A nanobody against a Sphingomonas MarR-type protein

The target is an HTH marR-type domain-containing protein from Sphingomonas.

Target sequence: MTDEKRQAQDDRDRVIGVRNLIIEVFAANGNLIETGNRLTQPLGITSALWQVLGALGFAEEPLSVPQIARRMGLTRQSVQRNVDLLVERGLVTREPNPRHRRSALMSLTADGRKTLERVDNRHHPLSARIAAAIGDERVADALHVLRQLNAILEETSASADE

Starting nanobody, numbered sequentially along the chain: QVQLVETGGGLVQAGGSLRLSCAASGSTYILNTMGWFRQAPGKEREFVATINLGSGRTYYADSVKGRFTISRDNGKNMVYLQMHSLKPEDTAIYYCAAALYNARDRAEWYSYWGQGTQVTVSS

Predicted complex (target, then binder):
Amino acid sequence: MTDEKRQAQDDRDRVIGVRNLIIEVFAANGNLIETGNRLTQPLGITSALWQVLGALGFAEEPLSVPQIARRMGLTRQSVQRNVDLLVERGLVTREPNPRHRRSALMSLTADGRKTLERVDNRHHPLSARIAAAIGDERVADALHVLRQLNAILEETSASADE
Amino acid sequence: QVQLVETGGGLVQAGGSLRLSCAASGSTYILNTMGWFRQAPGKEREFVATINLGSGRTYYADSVKGRFTISRDNGKNMVYLQMHSLKPEDTAIYYCAAALYNARDRAEWYSYWGQGTQVTVSS
């Protein structure tokens, strides 16, 4: 059956394409962490601290440590350590969690928001080179694709937990 | 570069309605939040309403809750402020603003601002 064989091959090719995307995301994550550490060293901000600040900067509501860890793909232990540092530095504040007494909610302070903007400024020359090389439309498309991937993965995790 | 242009301001009688529009152009994919602020003569700029462009979640100043509605049109890079039951104290220049991160009512967290549109509510 020529049509059935072609459809099965197309299905396998599509699966291989998604696998290659996933592996490239892992590689990109490693490169971004290393690059971020170098760029933000003068501010005393590691890529791990930047990921926590960024998660809180995009968040619509204050987040708990487990929520930050899930969003950024970090361990809860690592996030707790980074949050403690950020609170001590006055960049993040803790508030009681009305839903869960033992799990505080974190949000950015005014200084935390300023620090996130300073980190963005350190990254700006590299980001401009990337934008010039890739193009604004491709960057926007890639962002959209990654958001869709995250939504699918979050939906799958929520269903499995049920 | 992001540019914001407001339209829809004007003169309206107390109790009336008006709809403001904000068109965003340029690299709009970088925006997280858009909102409306207003400034009456001799007063400080005050928060009116904000909307998250991804989720559509909205927040309002207490003074406008139940009377104003902020909304977005995903396909046209537009944000709207529908105003009902207008009062003379709503008279102000209304500014559209946009932020790279979630910003809610903190004006200093908004990176892009329109030129403003006048709303005048007569008794």
């Amino acid at each position: 059956m020529t049509d059935e064989k072609r459809q099965a091959q197309d299905d396998r090719d599509r699966v291989i394409g998604v696998r290659n995307l996933i592996i490239e995301v892992f590689a990109a994550n490693g490169n971004l962490i290393e690059t971020g550490n170098r760029l933000t060293q003068p501010l005393g901000i590691t890529s791990a601290l930047w990921q926590v600040l960024g998660a809180l900067g995009f968040a619509e509501e204050p987040l708990s440590v487990p929520q930050i860890a899930r969003r950024m793909g970090l361990t809860r232990q690592s996030v707790q350590r980074n949050v403690d540092l950020l609170v001590e530095r006055g960049l993040v504040t803790r508030e009681p969690n009305p839903r869960h007494r033992r799990s505080a909610l974190m949000s950015l302070t005014a200084d935390g928001r300023k620090t996130l903007e300073r980190v963005d400024n350190r990254h700006h020359p590299l980001s401009a080179r990337i934008a010039a090389a890739i193009g604004d439309e491709r960057v926007a498309d890639a962002l959209h694709v990654l958001r869709q991937l995250n939504a699918i993965l979050e939906e799958t995790s929520a269903s499995a937990d049920e | 570069q992001v540019q914001l242009v407001e339209t829809g301001g004007g003169l309206v009688q107390a109790g009336g309605s008006l709809r403001l529009s904000c068109a965003a152009s340029g690299s709009t994919y970088i925006l997280n939040t858009m909102g409306w602020f207003r400034q009456a003569p001799g007063k400080e700029r005050e928060f009116v309403a904000t909307i998250n462009l991804g989720s559509g979640r909205t927040y309002y100043a207490d003074s406008v809750k139940g009377r104003f509605t902020i909304s977005r049109d995903n396909g046209k890079n537009m944000v709207y402020l529908q105003m009902h039951s207008l009062k003379p104290e709503d008279t102000a220049i209304y500014y559209c603003a946009a932020a790279l991160y979630n910003a809610r009512d903190r004006a200093e967290w908004y990176s892009y601002w329109g030129q403003g549109t006048q709303v005048t509510v007569s008794s």

Every structure and outcome described here is a computed prediction, and no binding has been measured.

1. The first round tries Y29R+Y59F+N102D+W109R. The binder's Y29, in CDR1, rests against target V139 and A140, and its Y59, in CDR2, hydrogen bonds to the backbone of target E60. In CDR3, the N102 backbone bonds to target G57 and R113, and W109 lies against R113. The predicted outcome is a large loss of binding. The variant has no reliable placement on the target, and the loss cannot be assigned to any one mutation.

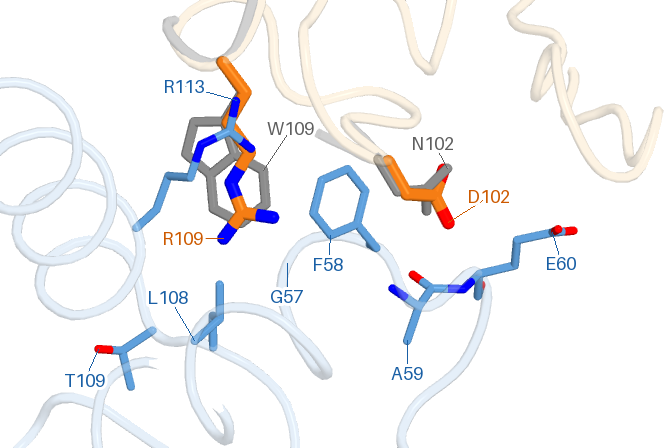
N102D+W109R overlaid on the earlier pose near target G57, A59 and R113, with old side chains gray, new ones orange and target residues blue. Dashes in these pictures mark polar contacts in a single prediction; some don't hold up in repeat predictions, and the text doesn't count them.

2. L100R puts a long, positive side chain in CDR3, where the binder's leucine only grazes target F58. The L100R form is predicted to grip the target less tightly than the starting nanobody, which remains the working design. No dependable bound arrangement emerges, and the leucine's marginal contact does not explain the loss.

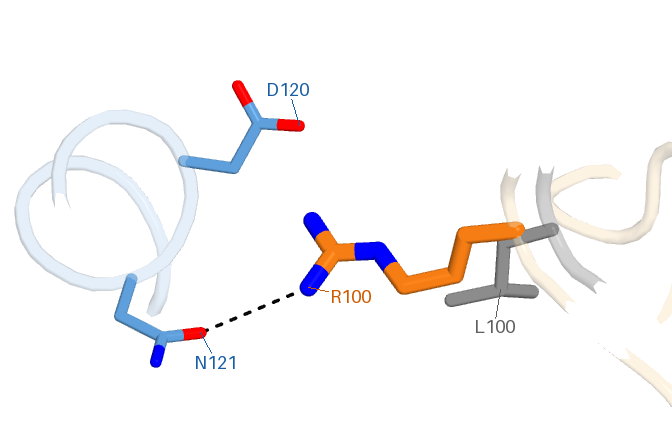
L100R beside target D120 and N121.

3. S55Y+Y101D+N102E+R104K alters CDR2 and CDR3. Binder S55 hydrogen bonds to target E60, while binder Y101 nestles among target G57, F58, R113, L116 and D120 and hydrogen bonds to D120. Binder N102 pairs with the target backbone, and R104 has no lasting partner. Assuming the binder acquires these mutations, the complex is expected to be much less stable. Its geometry is uncertain, but an aspartate at 101 could both empty the ring's site and repel target D120.

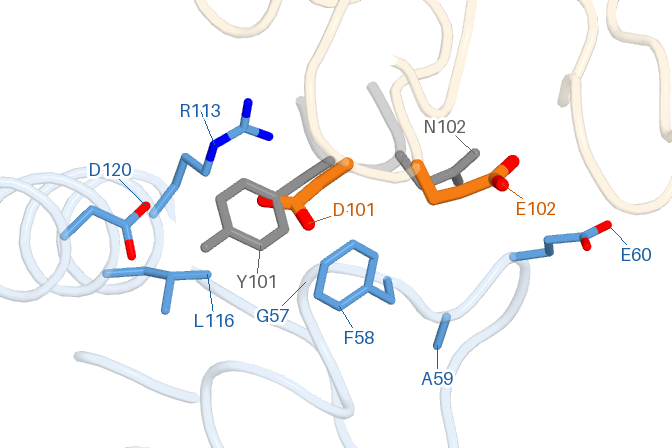
Y101D+N102E overlaid on the earlier pose, with target G57, F58, R113 and D120.

4. W109Y shrinks a CDR3 aromatic residue that leans on target R113 and hydrogen bonds to it through the backbone. The predicted effect on binding, judged against the working design, is a reduction. The tyrosine's contacts cannot be established. Since either residue could supply the backbone bond, the broader surface of tryptophan may be what matters.

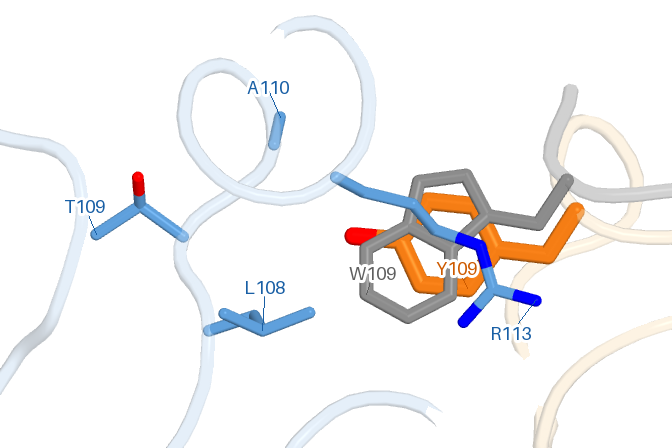
W109Y near target L108, T109, A110 and R113.

5. Y101R replaces only the binder tyrosine seated among target G57, F58, R113, L116 and D120. What it does to modelled binding is weaken it greatly, and no convincing complex results. Arginine might in principle pair with target D120, but it probably fills the ring's place poorly and would bring positive charge near target R113.

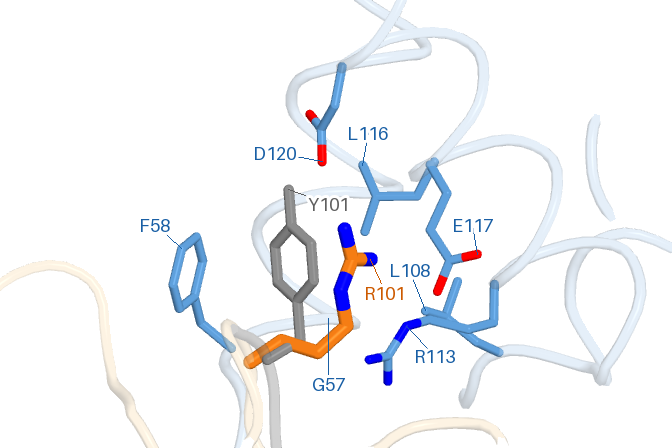
Y101R overlaid on the earlier pose among target F58, R113, L116 and D120.

6. R57N+Y59A+Y101R+N102S changes two neighboring patches. In CDR2, binder R57 forms a salt bridge with target E61 and Y59 bonds to the backbone of target E60; in CDR3, Y101 and N102 both meet target G57 and R113. The computed outcome is a large loss of binding, with no trustworthy view of the new contacts. Y101R alone could account for it, so the round says little about the other mutations.

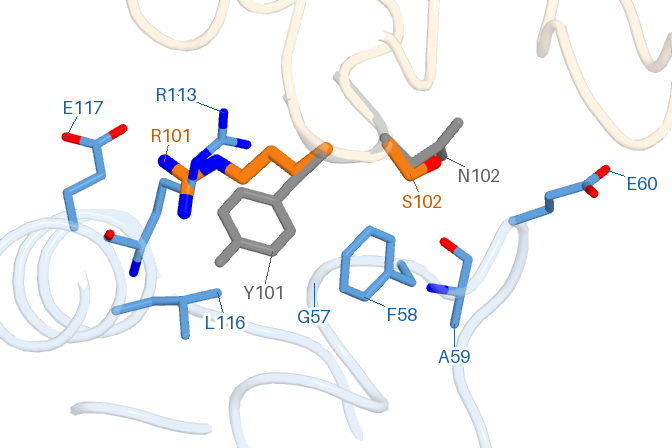
Y101R+N102S overlaid on the earlier pose near target G57, F58, E60 and R113.

7. N52D+S55A+Y101F+N102G changes binder N52 and S55, which contact target E60, along with Y101, whose hydroxyl reaches target D120, and N102, which touches target A59. This form is predicted to grip the target far less tightly, and its position is unresolved. Removing hydroxyl groups while placing an acid beside target E60 may be costly, though these effects are not separated.

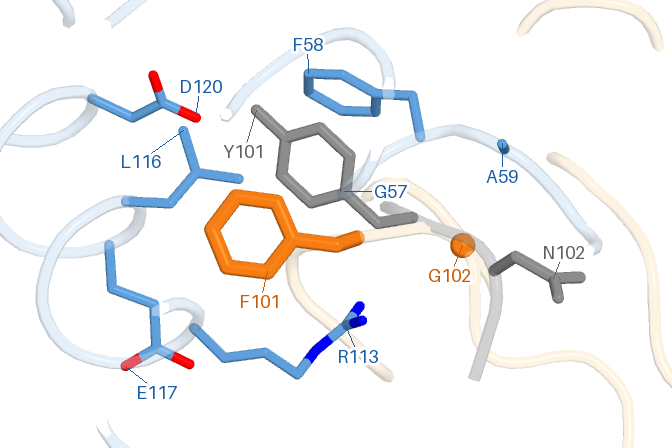
Y101F+N102G with target G57, F58, R113 and D120.

8. Y29F+R57K+Y101F+W109Y keeps each binder residue in its chemical family. Y29 touches target V139 and A140, R57 pairs with target E61, Y101 bonds to target D120, and W109 meets target R113. Assuming the binder acquires the set, the complex is predicted to be much less stable. No clear binding mode appears. Conservative mutations still alter reach and hydrogen bonding, and W109Y is already unfavorable alone.

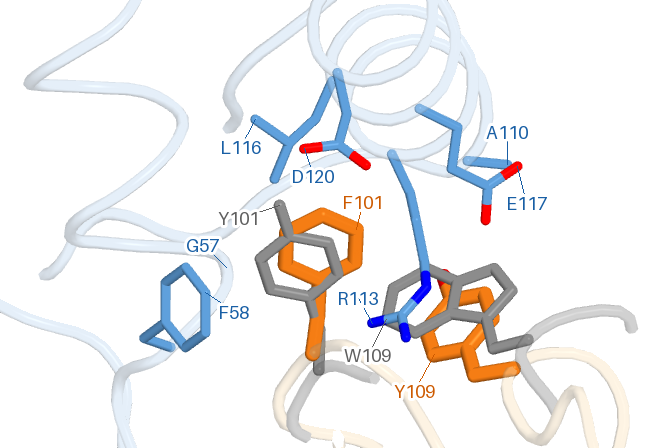
Y101F+W109Y near target F58, A110, R113 and D120.

9. S27R+Y29F+Y101T+W109F spans CDR1 and CDR3. Binder S27 brushes target D136, Y29 lies on target V139 and A140, and Y101 and W109 both contact target R113. Judged against the working design, the computed effect on binding is a large reduction. The new contacts are undefined, although threonine seems too short to stand in for the ring at 101. The working design is still the starting sequence.

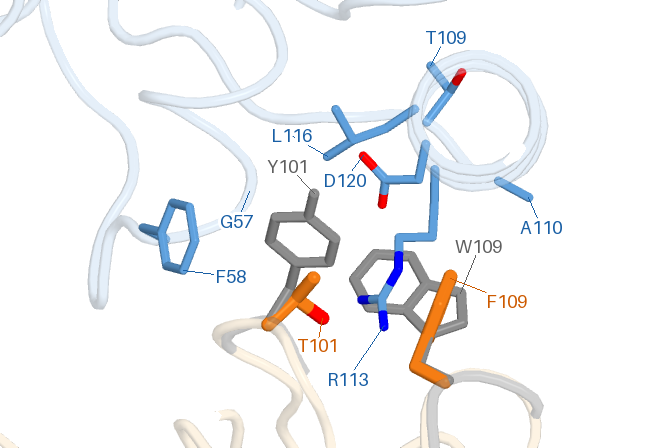
Y101T+W109F overlaid on the earlier pose beside target F58, T109, R113 and L116.

10. R57N exchanges the CDR2 arginine that forms a salt bridge with target E61 for a shorter, neutral amide. What this does to predicted binding is strengthen it. Binder N57 hydrogen bonds to target E60, and binder N102 also comes to rest against that glutamate. The shorter side chain may let the binder settle better around this acidic loop. R57N enters the working design.

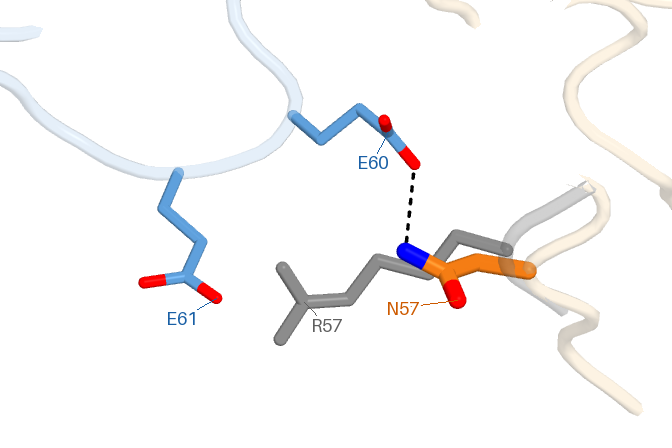
R57N beside target E60 and E61.

11. L100R is now tried in the presence of N57, again replacing a leucine that just skims target F58. The predicted outcome is a loss of binding, and the mutation is set aside. Binder R100 hydrogen bonds to target N121, but binder Y29 loses touch with target A140. In this arrangement, gaining the new bond may come at the expense of fit elsewhere.

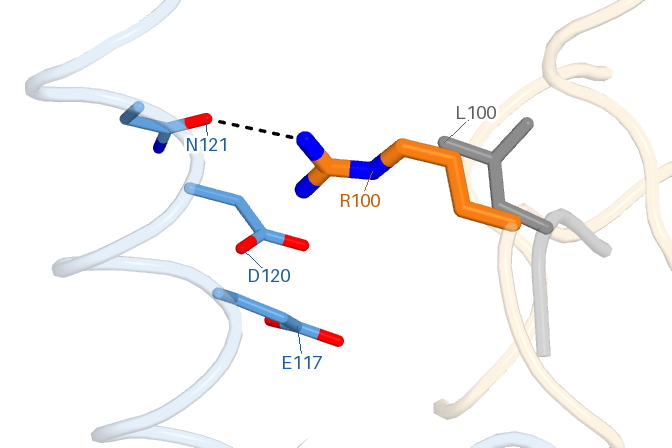
L100R with target E117, D120 and N121.

12. Y101M puts a flexible, nonpolar chain in place of the binder ring that contacts target F58 and L116 and bonds to D120. The Y101M form is expected to grip the target far less tightly. It cannot be placed with any assurance. Hydrophobic character alone appears insufficient here, perhaps because methionine has neither a flat face nor a hydroxyl.

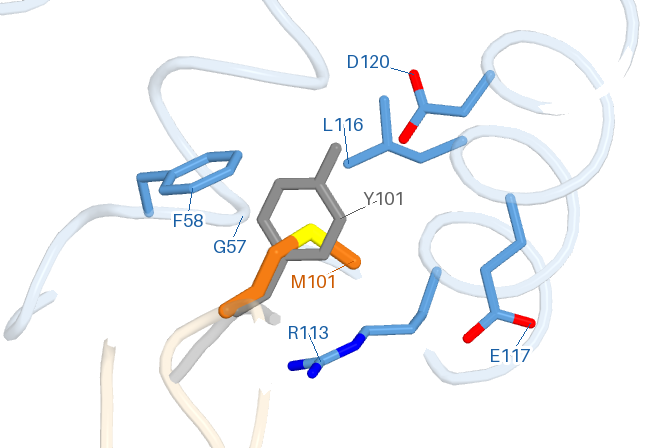
Y101M among target G57, F58, L116 and D120.

13. Y101F removes only the hydroxyl through which binder Y101 bonds to target D120. With this mutation, the complex is predicted to be less stable, so tyrosine stays. Phenylalanine sits against the same target residues but lacks the hydrogen bond. The loss is milder than with methionine, which suggests that the ring provides the fit and the hydroxyl adds to it.

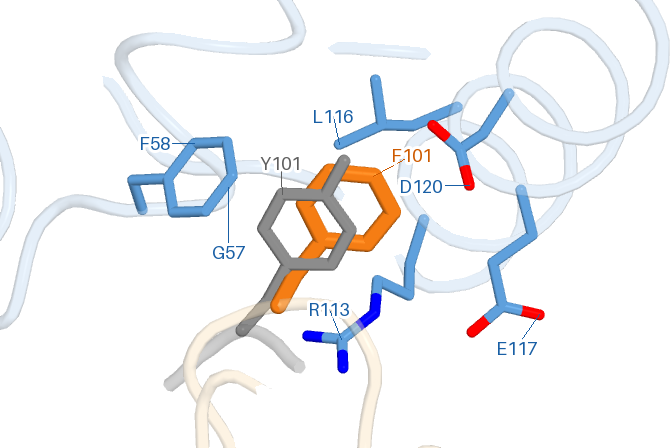
Y101F among target F58, R113, L116 and D120.

14. G54E+N57R+L100R+N102G changes CDR2 and CDR3 together. Binder G54 has no persistent contact, N57 bonds to target E60, L100 lightly touches target F58, and N102 meets target E60 while bonding through its backbone to G57 and R113. The predicted effect on binding, judged against the working design, is an improvement, and all four mutations are carried forward. The nanobody shifts on the target. Its R57 forms a salt bridge with target E60, R100 lies along target E117 and bonds to N121, G102 keeps the backbone bond to target G57, and E54 finds no regular partner. Binder Y29 moves from target V139 and A140 to H124, N32 meets target F58, and N52 now hydrogen bonds to target E60. Glycine may give CDR3 the freedom to accommodate R100, but no single mutation can be credited.

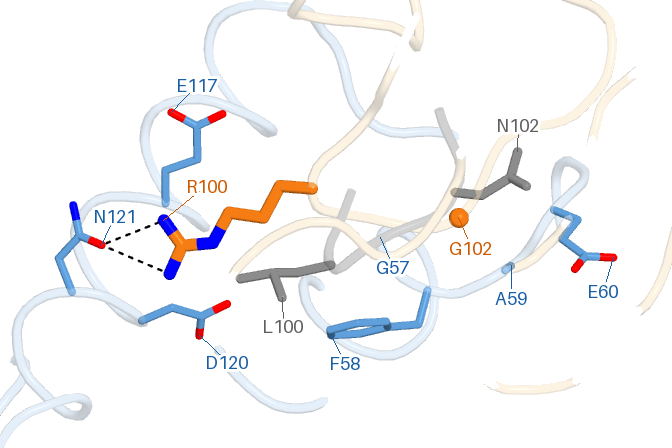
N102G+L100R near target G57, E60, E117 and N121.

15. Y29I+N32Q+Y101A+W109Y acts on the shifted interface. Binder Y29 touches target H124, N32 touches target F58, Y101 sits among target G57, F58, L116, E117 and D120, and W109 covers target E61, P62, S107 and R113. What the set does to modelled binding is weaken it greatly, leaving no credible bound geometry, and the working design is unchanged. Losing the ring at 101 and shrinking the one at 109 are likely contributors, given the earlier single mutations.

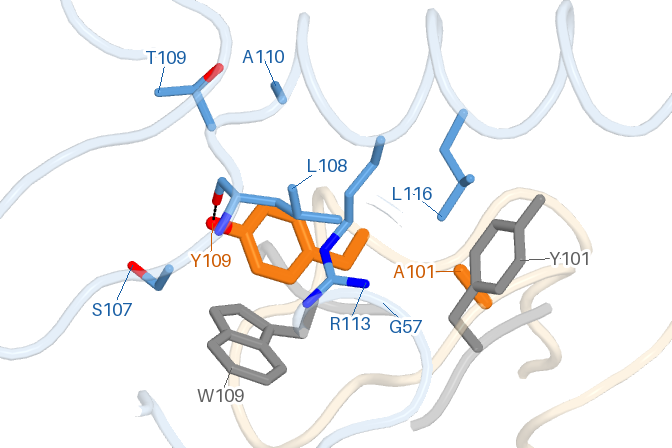
Y101A+W109Y with target G57, S107, R113 and L116.

The best design overall comes from round 14. Because position 57 returns to arginine, it differs from the start by G54E+L100R+N102G. It is predicted to bind far better than the starting nanobody, with moderate confidence in the modelled interface.

Final sequence: QVQLVETGGGLVQAGGSLRLSCAASGSTYILNTMGWFRQAPGKEREFVATINLESGRTYYADSVKGRFTISRDNGKNMVYLQMHSLKPEDTAIYYCAAARYGARDRAEWYSYWGQGTQVTVSS

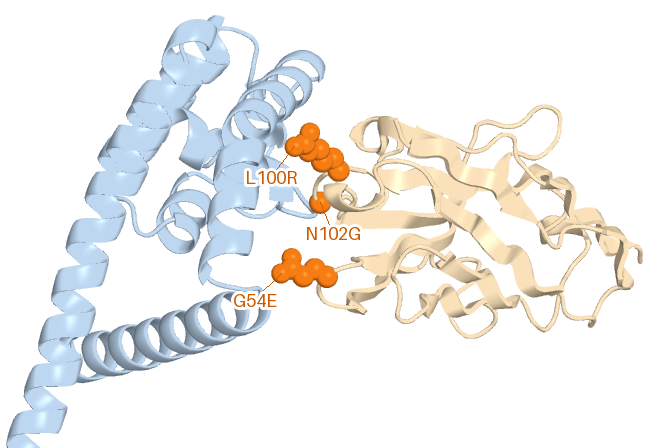
The final complex, with the target pale blue, the binder pale orange and the side chains that differ from the start as orange spheres.

The predictions favor a binder built around tyrosine at 101, with its ring between target F58 and L116 and its hydroxyl at D120. Every variant that replaces it fares worse. They also favor tryptophan over tyrosine at binder position 109, against target R113. At binder position 102, the backbone bond to target G57 persists in both arrangements, and glycine suffices in the final one.

Around this core, the predictions favor hydrogen bond donors and positive side chains facing the target's glutamates. Binder N52, R57 and Y59 engage target E60, R104 pairs with target E61, and R106 with target E95. These preferences depend on context: asparagine outperforms arginine at 57 in the starting sequence, and R100 is unfavorable alone yet part of the best combination. What the predictions most consistently discourage is giving up the ring or hydroxyl at 101, or reducing the aromatic surface at 109.